User: What surface does this nanobody cover on its target, a ferritin/DPS domain-containing protein from Eubacteriales?

Target sequence: MTFEEKIKALNDLAIAWYSTSQADAIHEAIFRGQGLGKFADHCKEEAEEELEEAKKCTARVIALGGKPEYGFIPQEIHNDPKELLERWYKEFTEGGIASMNQLACSLADDAITRKMVEEFVAGEEGHCAWVAKHLAIIEKLGYDNYLLEMMDI

Starting nanobody: DVQLVESGGGLVQPGGSLRLSCAASGFTFNRGNMGWFRQAPGKEREFIGTISYYGKTEWYAVSEKGRFTISRDNSKNTLYLQMNSLRPEDTAVYYCARSPGYRFPYYFEYWGQGTLVTVSS

Predicted starting complex, target first:
């Protein structure tokens, strides 16, 4: 990747993950307000991880001598845990993680940036596995029973 | 509904040029990354390049660097692929695609039906 291409890719990731961090903080509030505290706890953890990852991308832009960019990508807000799980699963499995693998492959000449992106890929696969597990439990128990397990009252 | 419609494909001689267009509707065009892909007969879909909603062009297919140019006109909701110095191996169905830009800015969720480009004498 050229310098300009790399700076753009890192800024695009940062903007996306600053945006999803805000969305997942909103999801935490929504699901906690519904009494689904265990599901809300996951959304809180995701919002915190996404913010940390976005900040790593911005810090790397600066370390490379690039200019950080401000932006926002509008997010879908879901009031139903199953809808959010299905949206996440679709993004993870239908090309999202694969696009991050391709970005890592394009960074052959920059070991530090490549290692950072590879760690992001590992994190996304872990979240994908968590989502897949929860969707499978919904199928086995039924959605109402799943929701009972997600309550914290 | 999101719709992407490619046009401008056809038969062209080696060394020739074509300009493909992708008309977009059903979403906020200026908020997502757009990209071009192609699929030759019997091959997997191949990434050509992407352009951000700010109009800056990025290329990931090294073999296409310098021959192909991606552009977008946000006022017309249209994505373009300018292809120069065409070769028989460029024969493929060409697809435009849109990233929703939610979690993975280079994940392309929406696809057009494609336009056929044939390069032969």
């Amino acid at each position: 990747m050229t310098f300009e291409e790399k700076i753009k890719a890192l800024n695009d990731l940062a903007i996306a993950w600053y945006s999803t961090s805000q969305a997942d903080a909103i999801h935490e509030a929504i699901f906690r307000g519904q009494g689904l505290g265990k599901f809300a706890d996951h959304c809180k953890e995701e919002a915190e991880e996404e913010l940390e990852e976005a900040k790593k991308c911005t810090a790397r832009v600066i370390a490379l001598g690039g200019k950080p960019e401000y932006g926002f990508i509008p997010q879908e807000i879901h009031n139903d845990p199953k809808e959010l799980l299905e949206r996440w699963y679709k993004e993870f499995t239908e090309g999202g993680i694969a696009s991050m693998n391709q970005l890592a492959c394009s960074l052959a000449d920059d070991a530090i940036t490549r290692k950072m992106v590879e760690e992001f890929v590992a994190g996304e696969e872990g979240h994908c596995a968590w989502v897949a597990k929860h969707l499978a439990i919904i199928e086995k128990l039924g959605y109402d029973n799943y929701l009972l397990e997600m309550m914290d009252i | 509904d999101v719709q992407l419609v490619e046009s401008g494909g056809g038969l062209v001689q080696p060394g020739g040029s074509l300009r493909l267009s992708c008309a977009a509707s059903g979403f906020t065009f200026n908020r997502g990354n757009m990209g071009w892909f192609r699929q030759a007969p019997g091959k997997e879909r191949e990434f050509i390049g992407t352009i951000s909603y700010y109009g800056k062009t990025e290329w990931y297919a090294v073999s296409e660097k310098g021959r192909f140019t991606i552009s977008r006109d946000n006022s017309k909701n249209t994505l373009y692929l300018q292809m120069n110095s065409l070769r028989p191996e460029d024969t493929a169905v060409y697809y435009c695609a849109r990233s929703p830009g939610y979690r993975f800015p280079y994940y392309f969720e929406y696809w057009g039906q494609g336009t056929l480009v044939t390069v032969s004498s």

Model: It covers a largely helical surface and the adjoining loops, where acidic side chains lie among nonpolar ones. Every structure and shift in binding described here is computed, with no measurement behind it. Residues are numbered sequentially along each chain, without an antibody numbering scheme. Each variant is built on and compared with the reference, the best design so far.

User: Does the variant with G101Y and R103I retain, exceed or fall short of the starting design's binding?

Model: It is predicted to fall far short. In CDR3, Gly101 only grazes the target, but Arg103 forms salt bridges with target Glu46, Glu50 and Glu124. The variant has no reliable modelled placement. Losing the positive charge in that acidic cluster is a plausible cause, although the bulky new tyrosine could also contribute.

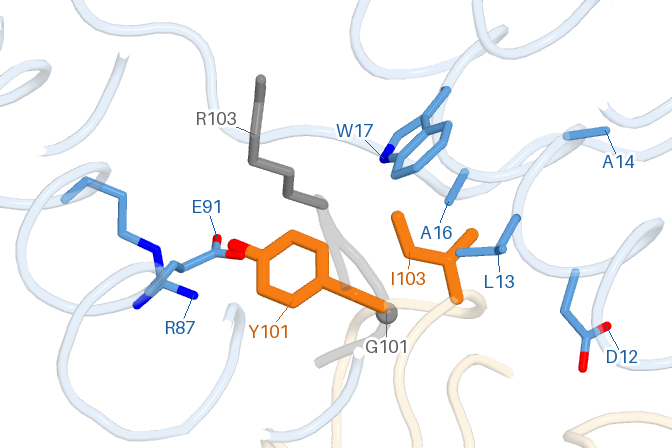
G101Y and R103I are overlaid on the earlier pose, with old side chains gray, new ones orange and target residues, including Trp17 and Glu91, blue. The close-ups each come from a single predicted structure, whose polar contacts are dashed; the text counts only contacts that most of the models share.

User: Can Y106F be regarded as beneficial for engaging the target?

Model: No, it is predicted to be inconsequential here, so the reference stays. Tyr106 in CDR3 rests against target Ala9 and Asp12 and hydrogen-bonds to the latter. Phenylalanine loses that bond but adds contact with target Leu13, which may compensate in this setting.

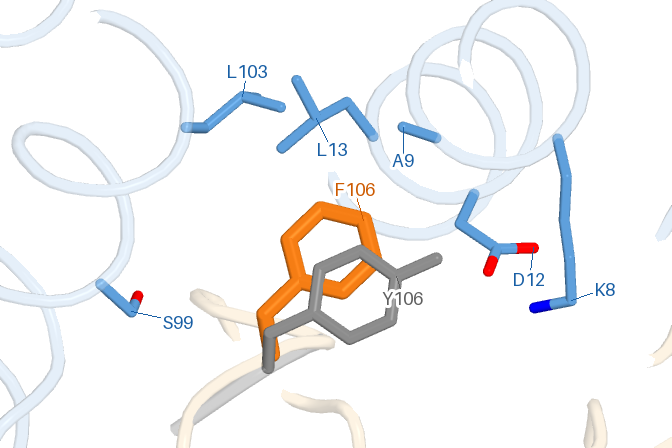
Y106F is shown with target Ala9, Asp12 and Leu13.

User: Is E58A predicted to improve on the reference?

Model: Yes, it is an improvement and is carried forward. Glu58 in CDR2 brushes target Glu5, while alanine brushes both Glu5 and Lys8. Removing a negative charge near another may ease repulsion, apparently outweighing the lost contact between binder Arg31 and target Pro74.

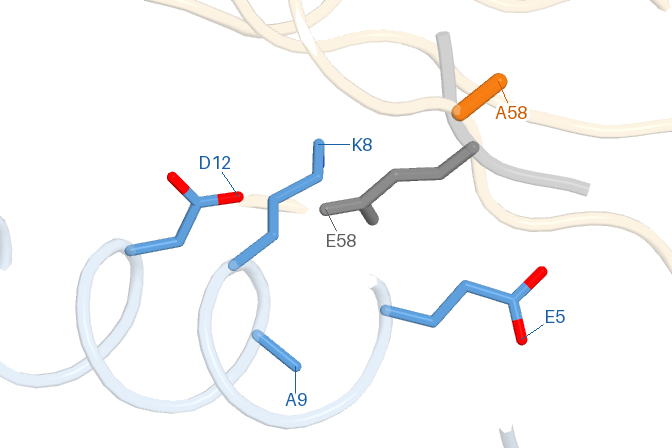
E58A is shown with target Glu5 and Lys8.

User: How does binding with F104K compare with the reference?

Model: It is expected to fall far short. Phe104 in CDR3 nestles among target Glu91, Phe92, Gly96, Met100 and Glu124, and the lysine variant cannot be placed with confidence. Despite the nearby acids, this pocket seems to need a large nonpolar group.

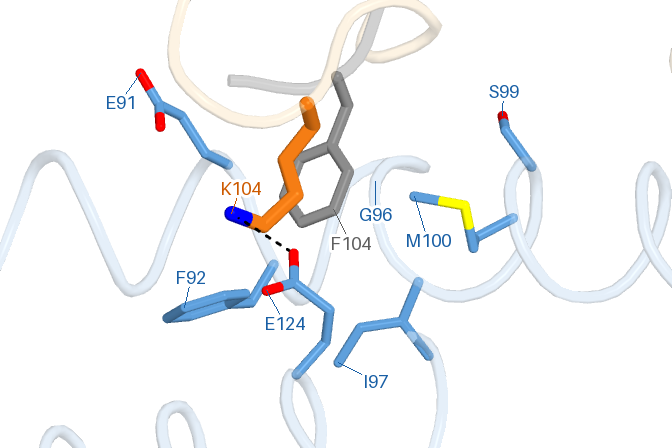
F104K is shown with target Phe92, Gly96 and Met100.

User: Does I51D benefit engagement?

Model: No, it makes little predicted difference and is not kept. Ile51 in CDR2 only skims target Lys8, and aspartate makes no lasting contact, suggesting a marginal role at the interface. Binder Tyr102 also loses its packing against target Glu91, at no evident cost.

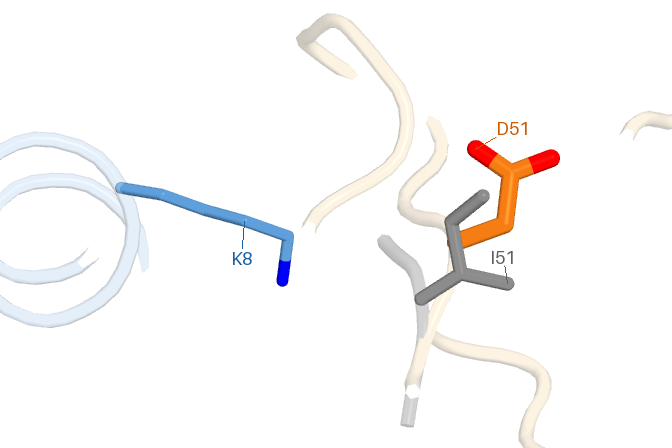
I51D is shown with target Lys8.

User: Would P105K be an improvement?

Model: No, it is a large predicted step backward. Pro105 in CDR3 fits against Asp12, Leu13 and Ala16 on a target helix. With lysine, no dependable binding arrangement emerges. The compact proline ring probably suits this space and helps hold the loop's shape.

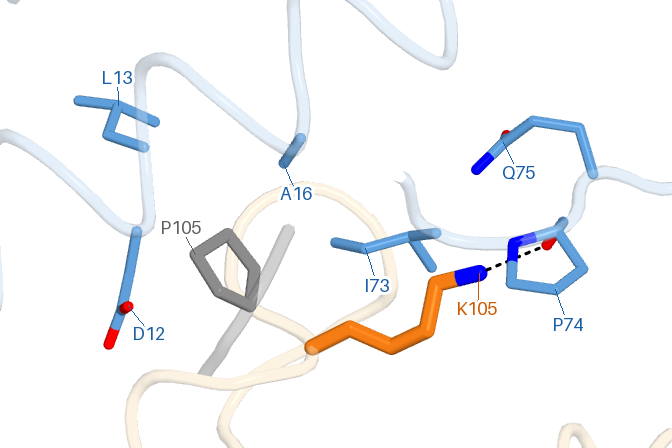
P105K is shown with target Asp12, Leu13 and Ala16.

User: Does pairing P100T with P105E retain the reference's binding?

Model: No, computed binding falls far short. Pro100 in CDR3 lightly touches target Ile73 and Arg87, and the variant's placement is too uncertain to assign new contacts. Losing binder Pro105 again may be the problem, but the two replacements cannot be separated here.

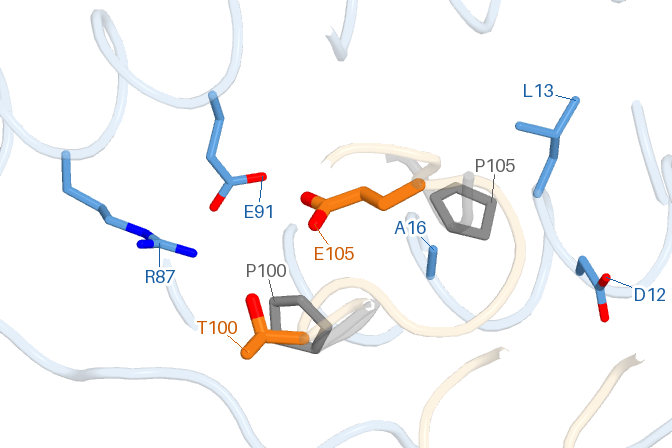
P100T and P105E are overlaid on the earlier pose beside target Asp12, Leu13 and Arg87.

User: Can W59S be considered beneficial?

Model: No, it is modelled as inconsequential, and tryptophan stays. Trp59 in CDR2 lies against target Met1 and Leu103, whereas serine just grazes target Glu5 and Lys8. Binder Tyr106 gains a hydrogen bond to that lysine, which may offset the lost packing.

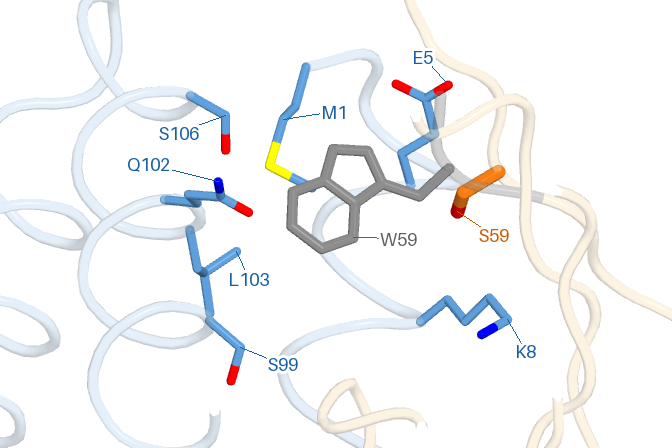
W59S is shown with target Met1, Glu5, Lys8 and Leu103.

User: Is G55S expected to improve on the reference?

Model: Yes, and this variant becomes the reference. Neither residue at this CDR2 position makes steady target contact, so any benefit appears indirect. Binder Tyr54 gains packing against target Asn11 and a hydrogen bond to the backbone of target Asp12, while binder Arg31 again meets target Pro74. Serine may favor a loop shape that positions its neighbor better.

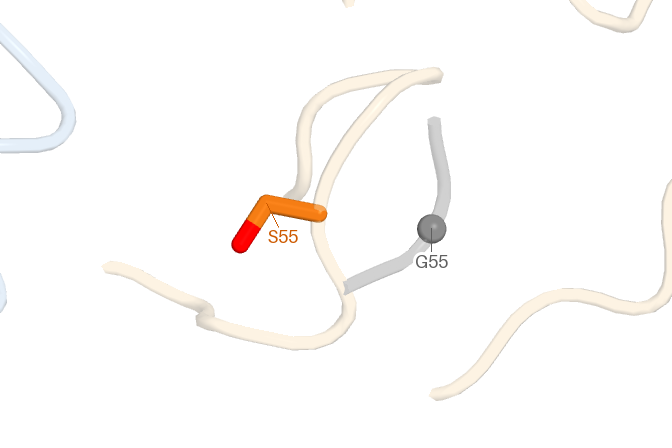
G55S is shown with the old binder overlaid on the new pose.

User: On this reference, does Y106F retain, exceed or fall short in binding?

Model: It now falls short in the prediction. Phenylalanine again touches target Ala9, Asp12 and Leu13 while giving up the hydrogen bond to Asp12. This time binder Tyr53 also loses contact with target Ile73. A replacement tolerated in one background can be costly in another.

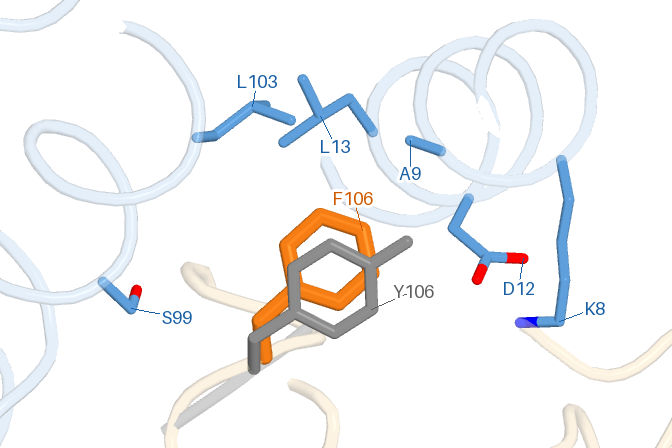
Y106F is shown with target Lys8, Ala9, Asp12 and Leu13.

User: Is Y106T beneficial for engagement?

Model: No, it is predicted to be strongly detrimental. Threonine hydrogen-bonds to target Ser99 but loses both the bond and the packing with target Asp12. A hydroxyl alone seems insufficient: tyrosine's ring probably supplies both contact surface and reach.

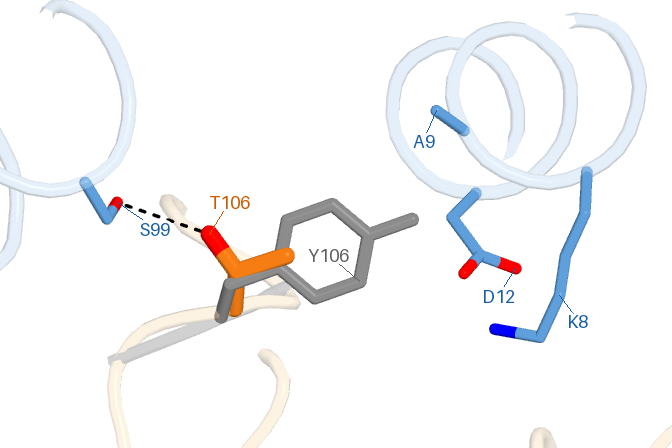
Y106T is shown with target Asp12 and Ser99.

User: Would T57S together with Y102G be an improvement?

Model: Yes, a predicted improvement, and both are carried forward. Thr57 in CDR2 rests on target Glu4 and Lys8, while serine only brushes Lys8. Tyr102 in CDR3 contacts target Gln75, Glu76, Arg87 and Glu91, hydrogen-bonding to the first two, whereas glycine makes only glancing contacts. The backbone bond to Gln75 now comes from binder Gly101, and binder Tyr54 loses its packing against target Asn11.

With mostly losses, the contacts do not explain the gain. Glycine may let CDR3 settle more comfortably, but neither replacement can be credited alone.

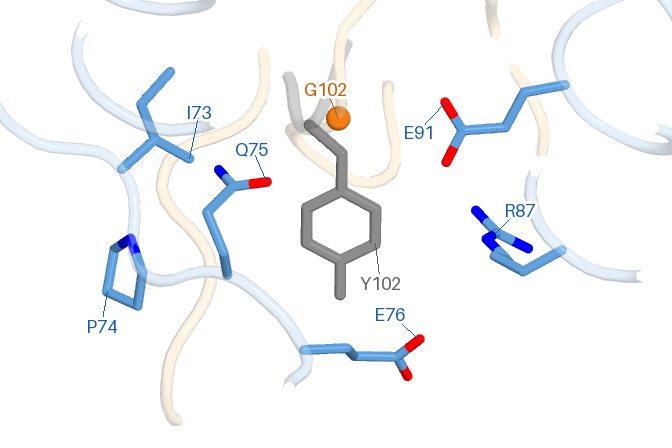
Y102G is shown with target Gln75, Glu76, Arg87 and Glu91.

User: Does F29M match, exceed or fall short of the reference?

Model: Its modelled binding falls short. Phe29 in CDR1 leans on target Pro74, while methionine finds no stable partner. Binder Tyr53 and Tyr54 gain contacts with target Ile15 and Asn11, respectively, but binder Gly101 loses its bond to target Gln75, and binder Tyr106 leaves target Ala9. The aromatic ring may help seat the nanobody against the target loop.

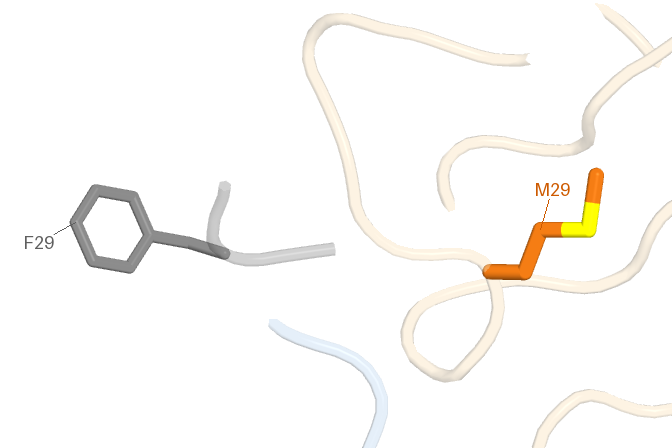
F29M is shown with the old binder overlaid on the new pose.

User: Can F104N be regarded as beneficial?

Model: No, it is computed to be highly detrimental. Asparagine touches target Gly96 and bonds to its backbone, but gives up the ring's broad packing, including that with target Phe92, Ile97 and Met100. Binder Ser52 and Gly101 also lose hydrogen bonds, though binder Glu109 gains a salt bridge to target Lys90. As with lysine, a polar group appears a poor substitute in this pocket.

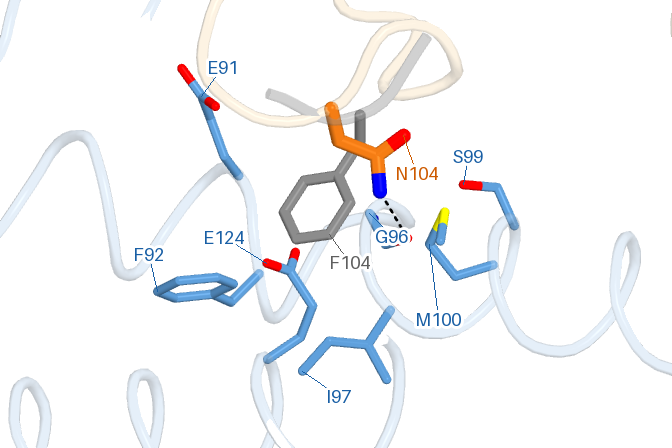
F104N is shown with target Phe92, Gly96, Ile97 and Met100.

User: Is N33D with K56G predicted to be an improvement?

Model: No, a step backward. Asn33 in CDR1 skims target Lys8 and Asp12, and aspartate puts a like charge beside Asp12. Binder Ser52 and Tyr54 lose hydrogen bonds to those two target residues, respectively. Repulsion is a likely cause, although glycine at CDR2 position 56, which has no steady target contact before or after, could also loosen its loop.

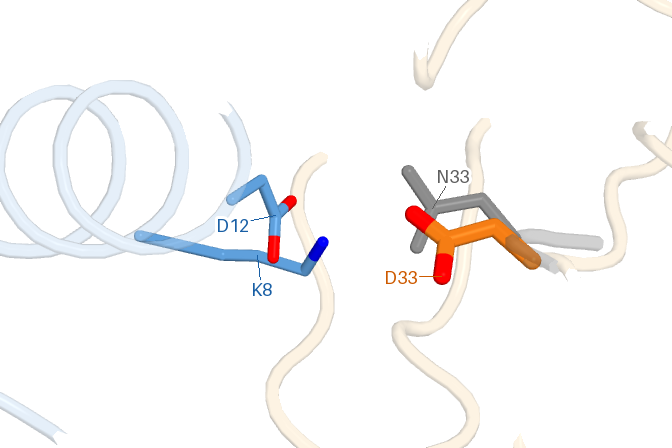
N33D is shown with target Lys8 and Asp12.

User: Does S57R with G101D retain, exceed or fall short of the reference's binding?

Model: It is predicted to fall short. Where binder Ser57 only grazes target Lys8, arginine presses against it and forms a salt bridge with target Glu4. Binder Asp101 keeps the backbone bond to target Gln75 and adds contact with target Ile73. These gains do not explain the decline. Both variants replacing Gly101 fare worse, hinting that its flexibility matters, but neither isolates it.

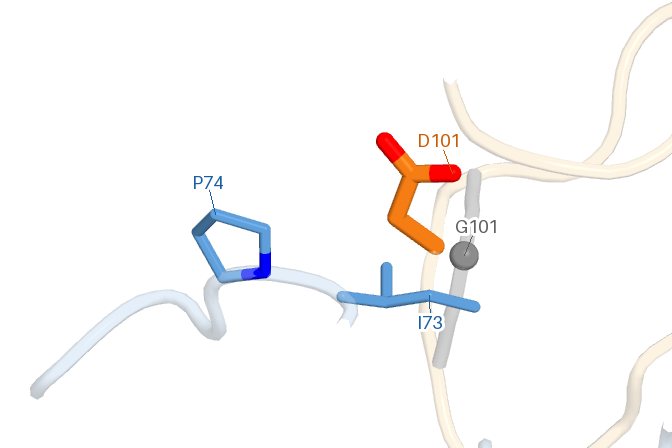
G101D is shown with target Ile73 and Pro74.

User: Which design ranks highest overall?

Model: The variant carrying G55S, T57S, E58A and Y102G. Its predicted binding is far better than the starting design's, with moderate confidence in the modelled interface.

Its sequence is: DVQLVESGGGLVQPGGSLRLSCAASGFTFNRGNMGWFRQAPGKEREFIGTISYYSKSAWYAVSEKGRFTISRDNSKNTLYLQMNSLRPEDTAVYYCARSPGGRFPYYFEYWGQGTLVTVSS

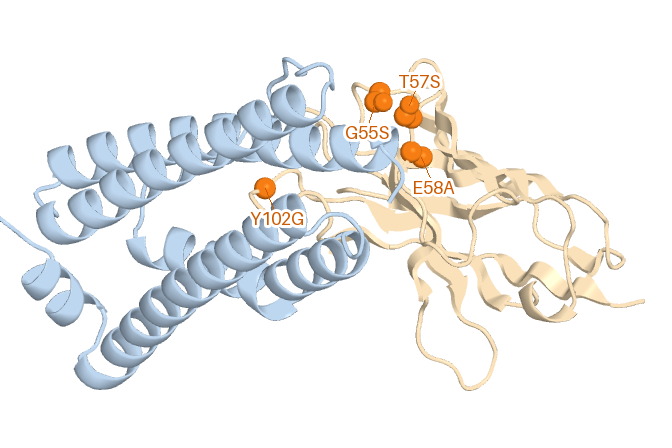
The whole complex is shown with the target pale blue, the binder pale orange and side chains that differ from the start as orange spheres.

User: What does this target want from a binder?

Model: The predictions favor a CDR3 with Phe104 filling the pocket by target Phe92 and Met100, compact Pro105 against the helix, and Tyr106 offering both ring and hydroxyl to target Asp12. Positively charged binder Arg103 appears to suit the glutamate cluster, though it is never replaced alone. Around this core, they favor aromatic Phe29 in CDR1, serine at binder position 55 and small, uncharged alanine at 58. Support for binder Ser57, Gly101 and Gly102 comes only from paired replacements, while positions 51 and 59 tolerate the changes tried.

They disfavor polar or charged replacements for binder Phe104, charged ones for Pro105, a short side chain in place of Tyr106, and probably acids beside target Glu5 or Asp12. An extra hydrogen bond or salt bridge is not expected to make up for disturbing the core packing.